# Minibinder mutations at the surface of a DNA-deoxyinosine glycosylase

The target is a DNA-deoxyinosine glycosylase from Rheinheimera, or possibly one domain of it.

Target sequence: MTVALCYGLPAVWQADAQILILGSLPGVASLQAAQYYAHPRNQFWPLLQQLFGIDASLPYDERLTVLKQQRLALWDLIGAAERRGSLDSAITPASIQLNDFSALLQQLPALRAVWLNGGTAAKSWQKLIKTGLTLPATVQVFALPSTSPAHAALRFADKLQHWQQAYQQTLATNTGEFR

Starting minibinder: QSLPLSLGSDEEIWKAFQKILRIPDPDKQERELRRFKEALKGNKSNQAKNFRANAQQLLEARRAALARAAQ

This is the structural model for those sequences.
């Protein structure tokens, strides 16, 4: 695999989003398709089907429509990086250019939680916080097991349990109104 | 002044969009978002469609914010 400079996908969002789901940098299959989590074995869409009823067999554009109706937004922490292949471990660390979240977060006044898909996303998020990114105190942050097929340590049911717990805790956030 | 008129590659599209997001003057950012959308008109790639839609969403959100501020 040659080293290539990879450029990520733009955010998927609507103003009423309650949950922002962030990965690291799309894999090769996702970049080639220009679609989030396009690898056939990525567990992201099956997990969202279980949590939100988003039919994973729908065409991608229809999945995004339903995802936005469920008040979800998508992006990634890494906007650009050099990578050899598809794995986060193959990213050249000095090449990482993180996305700037200030503009997107201003567009999401209903946001209740940020869900970090995988350890690389979680580490990049910690760097953003340390360098000055702020969130309202009411916004919770959850680090979740990666949906990547490379993350073989947990079975689907185990990953679903972690993602379900984050969803239950997100629904229980102290925002005043529960409707 | 303004962004390059040639936005054919994913790199060009991504870099142009990041540059626009960093524009501090909201009136200039709005003008550049409109130009960005026009530069992508007719580009049939999925990335061009994705970024064009995202730019449109930002324009709509800014217009709503300006309407609220004018009240």
């Amino acid at each position: 695999m040659t080293v290539a400079l990879c450029y990520g996908l733009p955010a998927v969002w609507q103003a009423d989003a309650q949950i922002l789901i962030l990965g690291s940098l799309p894999g090769v299959a996702s970049l080639q398709a220009a679609q989030y989590y396009a690898h056939p074995r990525n567990q992201f869409w099956p997990l969202l089907q279980q949590l939100f009823g988003i039919d994973a067999s729908l065409p991608y554009d229809e999945r995004l429509t339903v995802l936005k109706q469920q008040r979800l937004a998508l992006w990634d922490l890494i906007g650009a990086a050099e990578r050899r292949g598809s794995l986060d471990s193959a990213i050249t660390p000095a090449s990482i250019q993180l996305n700037d979240f200030s503009a997107l977060l201003q567009q999401l006044p209903a946001l209740r939680a940020v869900w970090l898909n995988g350890g690389t996303a979680a580490k990049s998020w910690q760097k953003l916080i340390k360098t000055g990114l702020t969130l309202p105190a009411t916004v919770q942050v959850f680090a979740l097991p990666s949906t990547s097929p490379a993350h073989a340590a947990l079975r689907f049911a185990d990953k679903l349990q972690h993602w379900q717990q984050a969803y239950q805790q997100t629904l229980a956030t102290n925002t005043g109104e529960f409707r | 002044q303004s962004l390059p008129l040639s936005l054919g590659s994913d790199e060009e599209i991504w870099k142009a969009f990041q540059k626009i997001l960093r524009i501090p003057d909201p009136d200039k950012q709005e003008r550049e978002l409109r130009r960005f959308k026009e530069a992508l008109k007719g580009n049939k790639s999925n990335q061009a469609k994705n970024f064009r839609a995202n730019a449109q969403q930002l324009l709509e959100a800014r217009r709503a914010a300006l309407a609220r501020a004018a009240q």

The site consists largely of loops, with neighbouring strand and helix residues. Binder helix 1 lies against target Y7, G79, A80 and Q97, while helix 3 follows the target loop from G8 to W13 and reaches A33 and A34. All structures and binding outcomes here come from computation, not laboratory measurement. Each step mutates the working design, the best so far, and is compared with it.

## Around target Y7 and W13

Step 1 makes E11K in helix 1, where the glutamate packs against target Y7 and hydrogen-bonds to it. The predicted binding call is a gain. Lysine keeps the packing without the hydrogen bond, so the contacts do not explain the improvement, although removing a negative charge may help. E11K enters the working design.

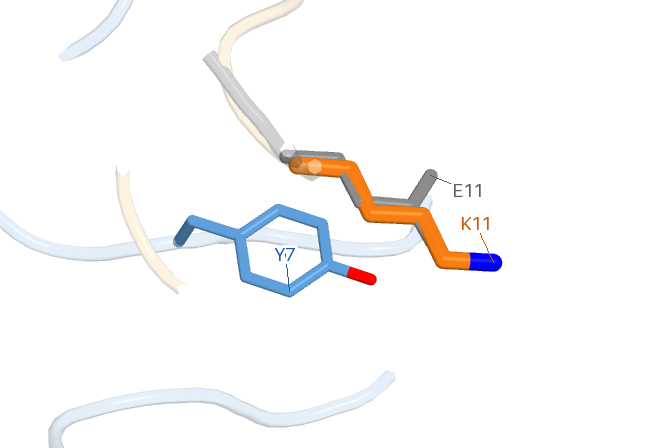
E11K beside target Y7, with the old side chain gray, the new one orange and target residues blue. Dashes in these pictures mark polar contacts in a single prediction; the text goes by what most predictions agree on, which may be fewer bonds.

Step 2 combines Q47M and L58M in helix 3. Binder Q47 hydrogen-bonds to the target G8 backbone and rests on A34, while binder L58 lies against target W13. The variant is predicted to bind worse and is dropped. Both methionines only graze the target, suggesting that contacts are surrendered without replacement.

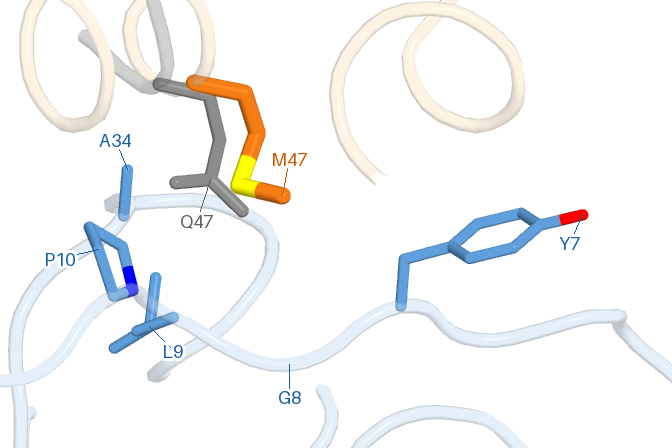
Q47M with target Y7, G8, L9, P10 and A34.

Step 3 pairs K11S with Q47E, changing the lysine on target Y7 and the glutamine bonded to target G8. The binder becomes much weaker in the prediction, and the pair is discarded. No reliable bound arrangement emerges. Serine may be too short to reach the ring, and glutamate cannot donate a hydrogen bond to a backbone carbonyl, but either mutation could be responsible.

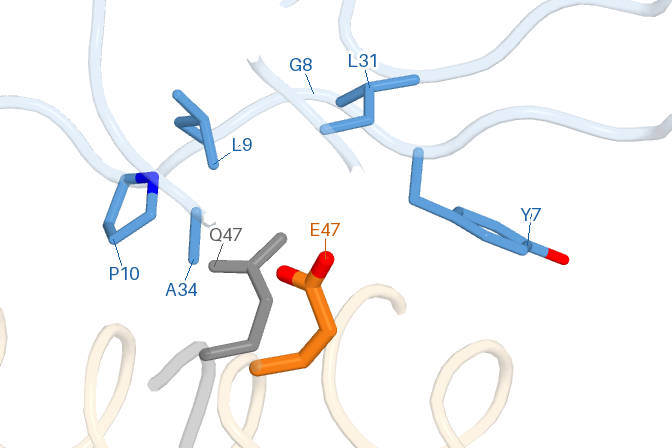
Q47E with target Y7 to P10, L31 and A34.

Step 4 introduces Q47I and L58Q at the contacts with target G8 and W13. The result is likely a far poorer binder and is not kept. Its placement is uncertain. Isoleucine lacks a hydrogen-bonding side chain, and glutamine is a more polar partner for tryptophan than leucine is; both are possible costs.

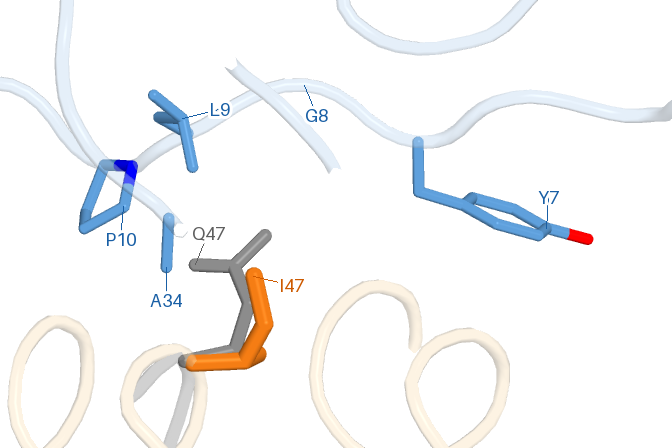
Q47I with target Y7 to P10 and A34.

Step 5 makes K11F and A61V. The lysine rests on target Y7, and the alanine just brushes target W13 and Q107. The model says the pair greatly weakens the interface, so it is set aside. Added bulk at either position might crowd the surface, but there is no trustworthy bound structure to confirm this.

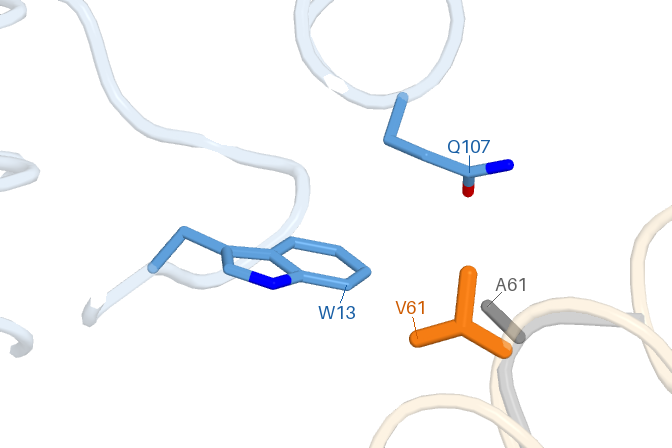
A61V near target W13 and Q107, with the variant laid onto the earlier design's pose.

## The target loop and its flanks

Step 6 makes F51Y in helix 3, where the phenylalanine packs against target P10. Against the working design, predicted binding is stronger. Tyrosine retains P10 and adds packing on target L9 and a hydrogen bond to the G8 backbone, plausibly because its hydroxyl finds a partner while the ring stays seated. Binder D10 and Q47 gain contacts with target Y7, while binder N46 loses its bond to target A33 and Q47 leaves target A34. F51Y is carried forward.

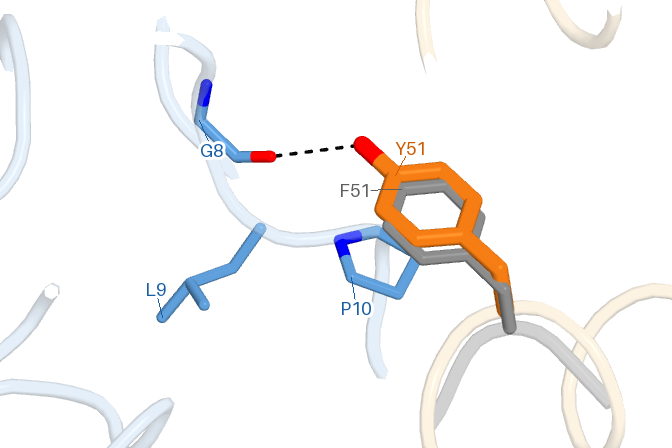
F51Y with target G8, L9 and P10.

Step 7 tests Q47F, replacing a glutamine now bonded to the backbone of target Y7 and G8. The computed call is essentially no change, and Q47 stays. Phenylalanine packs on Y7, while binder D10 loses that contact. Aromatic packing may offset the missing hydrogen bonds, which are evidently not indispensable in the model.

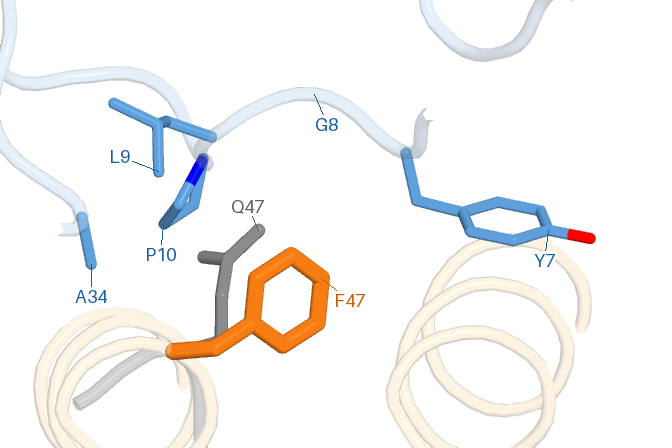
Q47F with target Y7 to P10 and A34.

Step 8 combines W14F and Y51K. Binder W14 contacts target Y7, G79, A80 and Q97 and bonds to the G79 backbone; binder Y51 covers target G8 to P10. The variant is predicted to bind far worse and is dropped. The model cannot place it with confidence. Losing a hydrogen-bond donor at position 14, the ring at 51, or both may account for this.

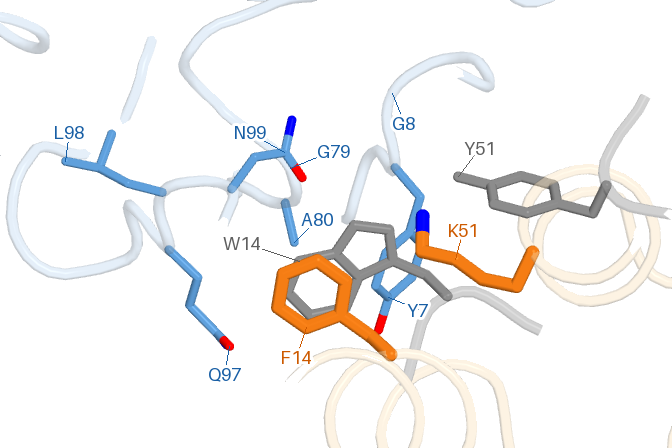
W14F and Y51K with target Y7, G8, G79, A80 and Q97 to N99.

Step 9 makes K11M at the contact with target Y7. The binder is expected to be neither tighter nor weaker, so K11 remains. Methionine packs on the same ring, suggesting that a long, flexible side chain suffices without a positive charge.

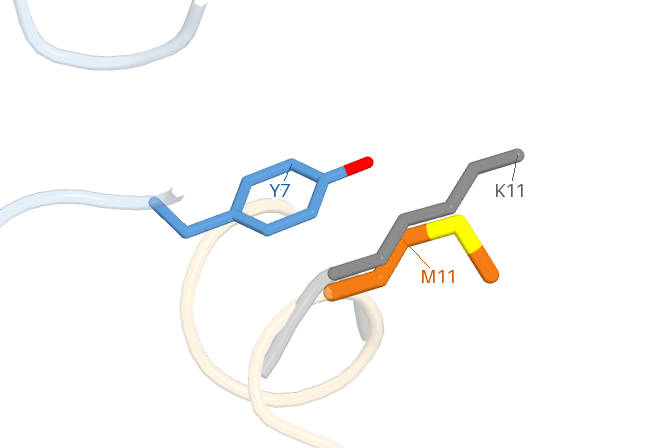
K11M beside target Y7.

Step 10 tests Y51N alone, replacing the tyrosine that bonds to target G8 and covers L9 and P10. This is likely a much poorer binder and is discarded. No dependable docking results. Asparagine can hydrogen-bond but is short and lacks a ring, so reach and packing on the proline probably matter more than polarity.

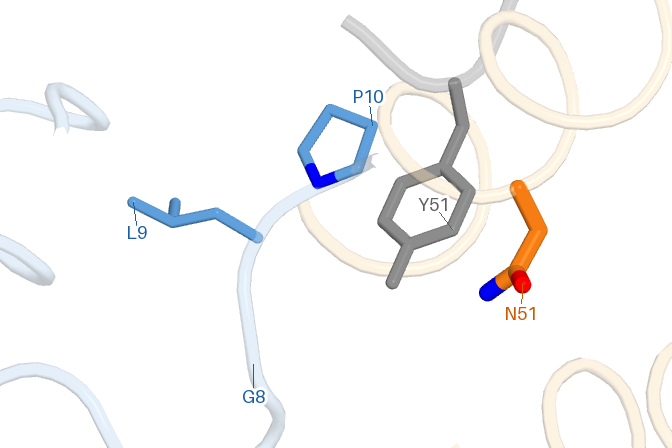
Y51N with target G8, L9 and P10.

Step 11 pairs L21A with L58P. Binder L21 lightly touches target A103, and binder L58 sits on target W13. The model says the interface is greatly weakened, and neither mutation is kept. Alanine makes no stable contact, and proline only skims W13 and Q107. Despite new contacts with target Q32 and A34, the binder loses backbone bonds to target G8 and A11 and packing on Q97. Proline may distort helix 3, though its effect is not isolated.

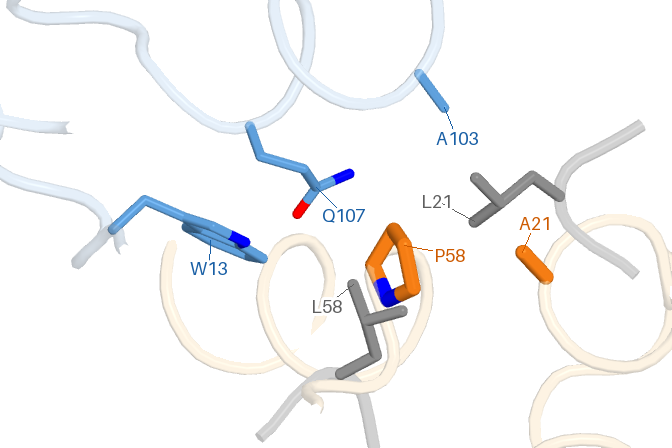
L58P and L21A with target W13, A103 and Q107.

Step 12 makes Y51T and A61G, changing the ring over target P10 and the alanine near target W13 and Q107. Relative to the working design, computed binding is far weaker, so the pair is dropped. The bound geometry is unresolved. Ring loss fits the Y51N result, and glycine may also loosen the helix.

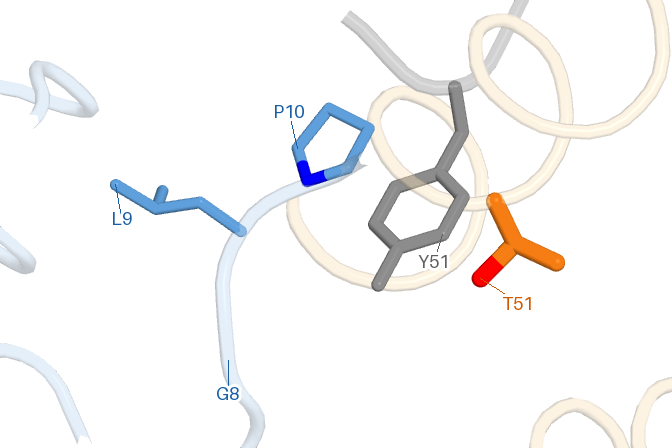
Y51T with target G8, L9 and P10.

## Target Q97, A34 and the helix bearing Q107

Step 13 introduces W14Y and Q18R in helix 1. The tryptophan spans target Y7, G79, A80 and Q97, while the glutamine only grazes target N99 and D100. The predicted call is a gain. Tyrosine keeps the packing and hydrogen-bonds to Q97 instead of G79. Arginine lies along Q97 and bonds to the target L98 backbone, and binder Q47 regains target A34. Arginine's reach plausibly extends the interface, but credit cannot be divided. Both mutations are carried forward.

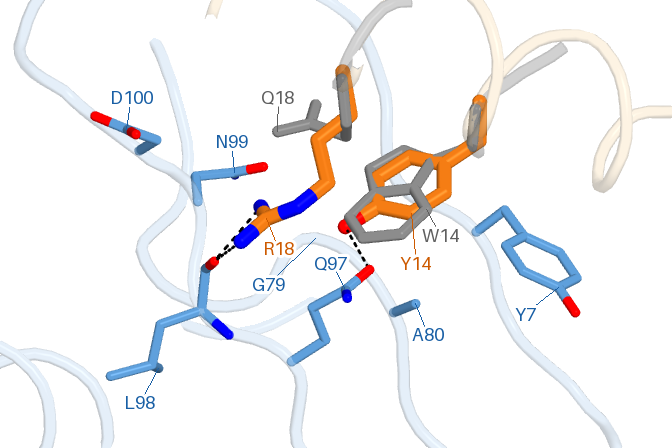
W14Y and Q18R with target Y7, G79, A80 and Q97 to D100.

Step 14 makes N50A in helix 3, where the asparagine rests on target P10 and bonds to the A34 backbone. The variant is modelled to bind far worse, and N50 stays. Alanine keeps P10 but cannot form the bond. Binder Y51 gains packing on target L9, while binder Y14 and Q47 lose packing on target Q97 and A34, respectively. The amide probably anchors helix 3 to a second loop.

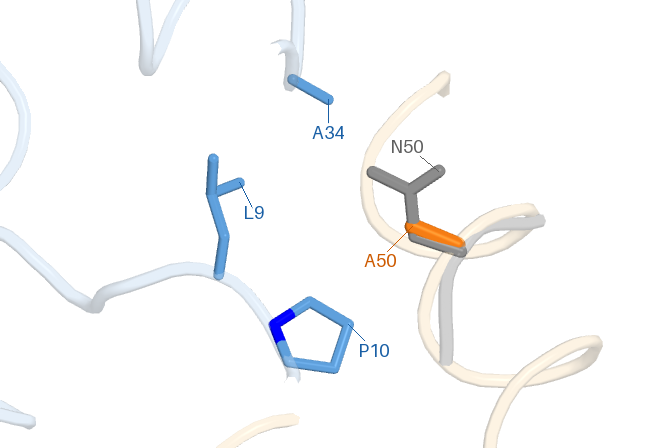
N50A with target L9, P10 and A34.

Step 15 combines Y14W with N54H. Binder Y14 bonds to target Q97 and packs around G79; binder N54 touches target P10 and bonds to the A11 backbone. The binder becomes weaker in the prediction, and the pair is discarded. Tryptophan restores the G79 bond in place of the Q97 bond, and binder R18 loses its packing on Q97. Histidine keeps the contacts of N54 and adds packing on target A11 and W13. Disturbance around Q97 may explain the loss, but histidine could contribute.

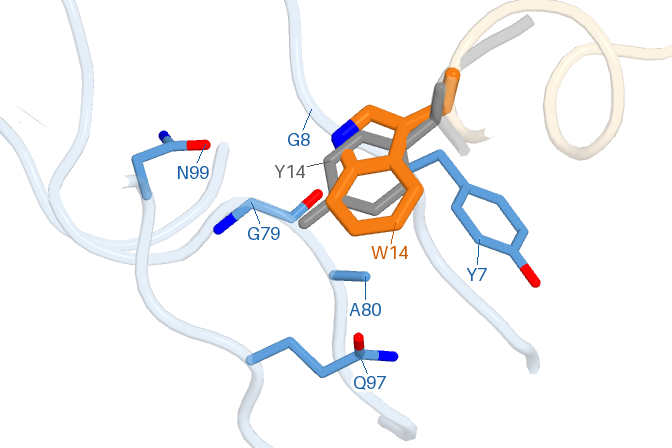
Y14W with target Y7, G8, G79, A80, Q97 and N99.

Step 16 makes N46G and L58Y. The asparagine lightly contacts target A33 and A34, and the leucine now packs on target W13 and Q107. This is likely a better binder, and both mutations are kept. Glycine only brushes A34, while tyrosine covers W13, Q107 and also A103. Binder Y14 gives up target A80 and Q97 for a hydrogen bond to N99, and binder Y51 gains packing on target L9. The larger ring may bridge target loop and helix, though glycine could share the credit.

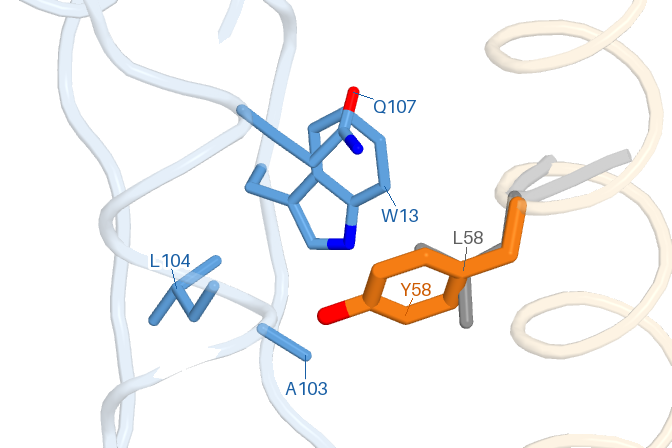
L58Y with target W13, A103, L104 and Q107.

## What the predictions favor

The best design carries E11K, W14Y, Q18R, N46G, F51Y and L58Y. It is predicted to bind far better than the starting design, with a confidently modelled interface.

Final sequence: QSLPLSLGSDKEIYKAFRKILRIPDPDKQERELRRFKEALKGNKSGQAKNYRANAQQYLEARRAALARAAQ

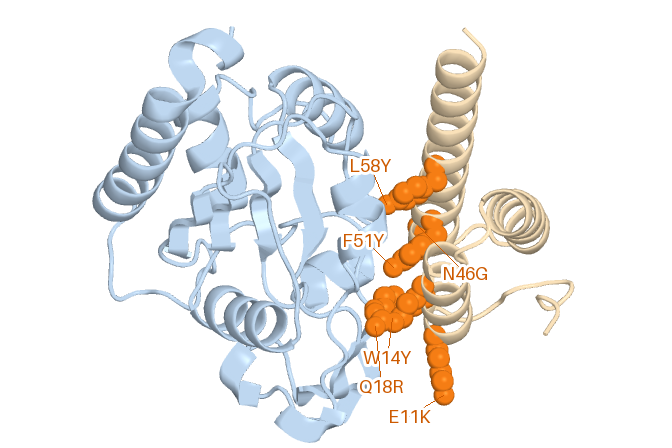
The final complex, with the target pale blue, the binder pale orange and side chains that differ from the start as orange spheres.

On binder helix 3, the predictions most clearly favor an aromatic at 51 over target P10, preferably tyrosine reaching the G8 backbone, and asparagine at 50 bonding to target A34. Binder N54 and Q57 add backbone bonds to target A11 and W13. Position 47 accepts glutamine or phenylalanine, and tyrosine at 58, tested only alongside N46G, appears to suit target W13, A103 and Q107.

On helix 1, they favor lysine or methionine at 11 against target Y7, and tyrosine at 14 with arginine at 18 along target Q97 to N99. In the final model, binder L21 also packs on target A103, and binder R22 forms a salt bridge with target D100.

The clearest things to avoid are losing the ring at binder position 51 and the amide at 50. Proline within helix 3 is also suspect, although that evidence comes from a paired mutation.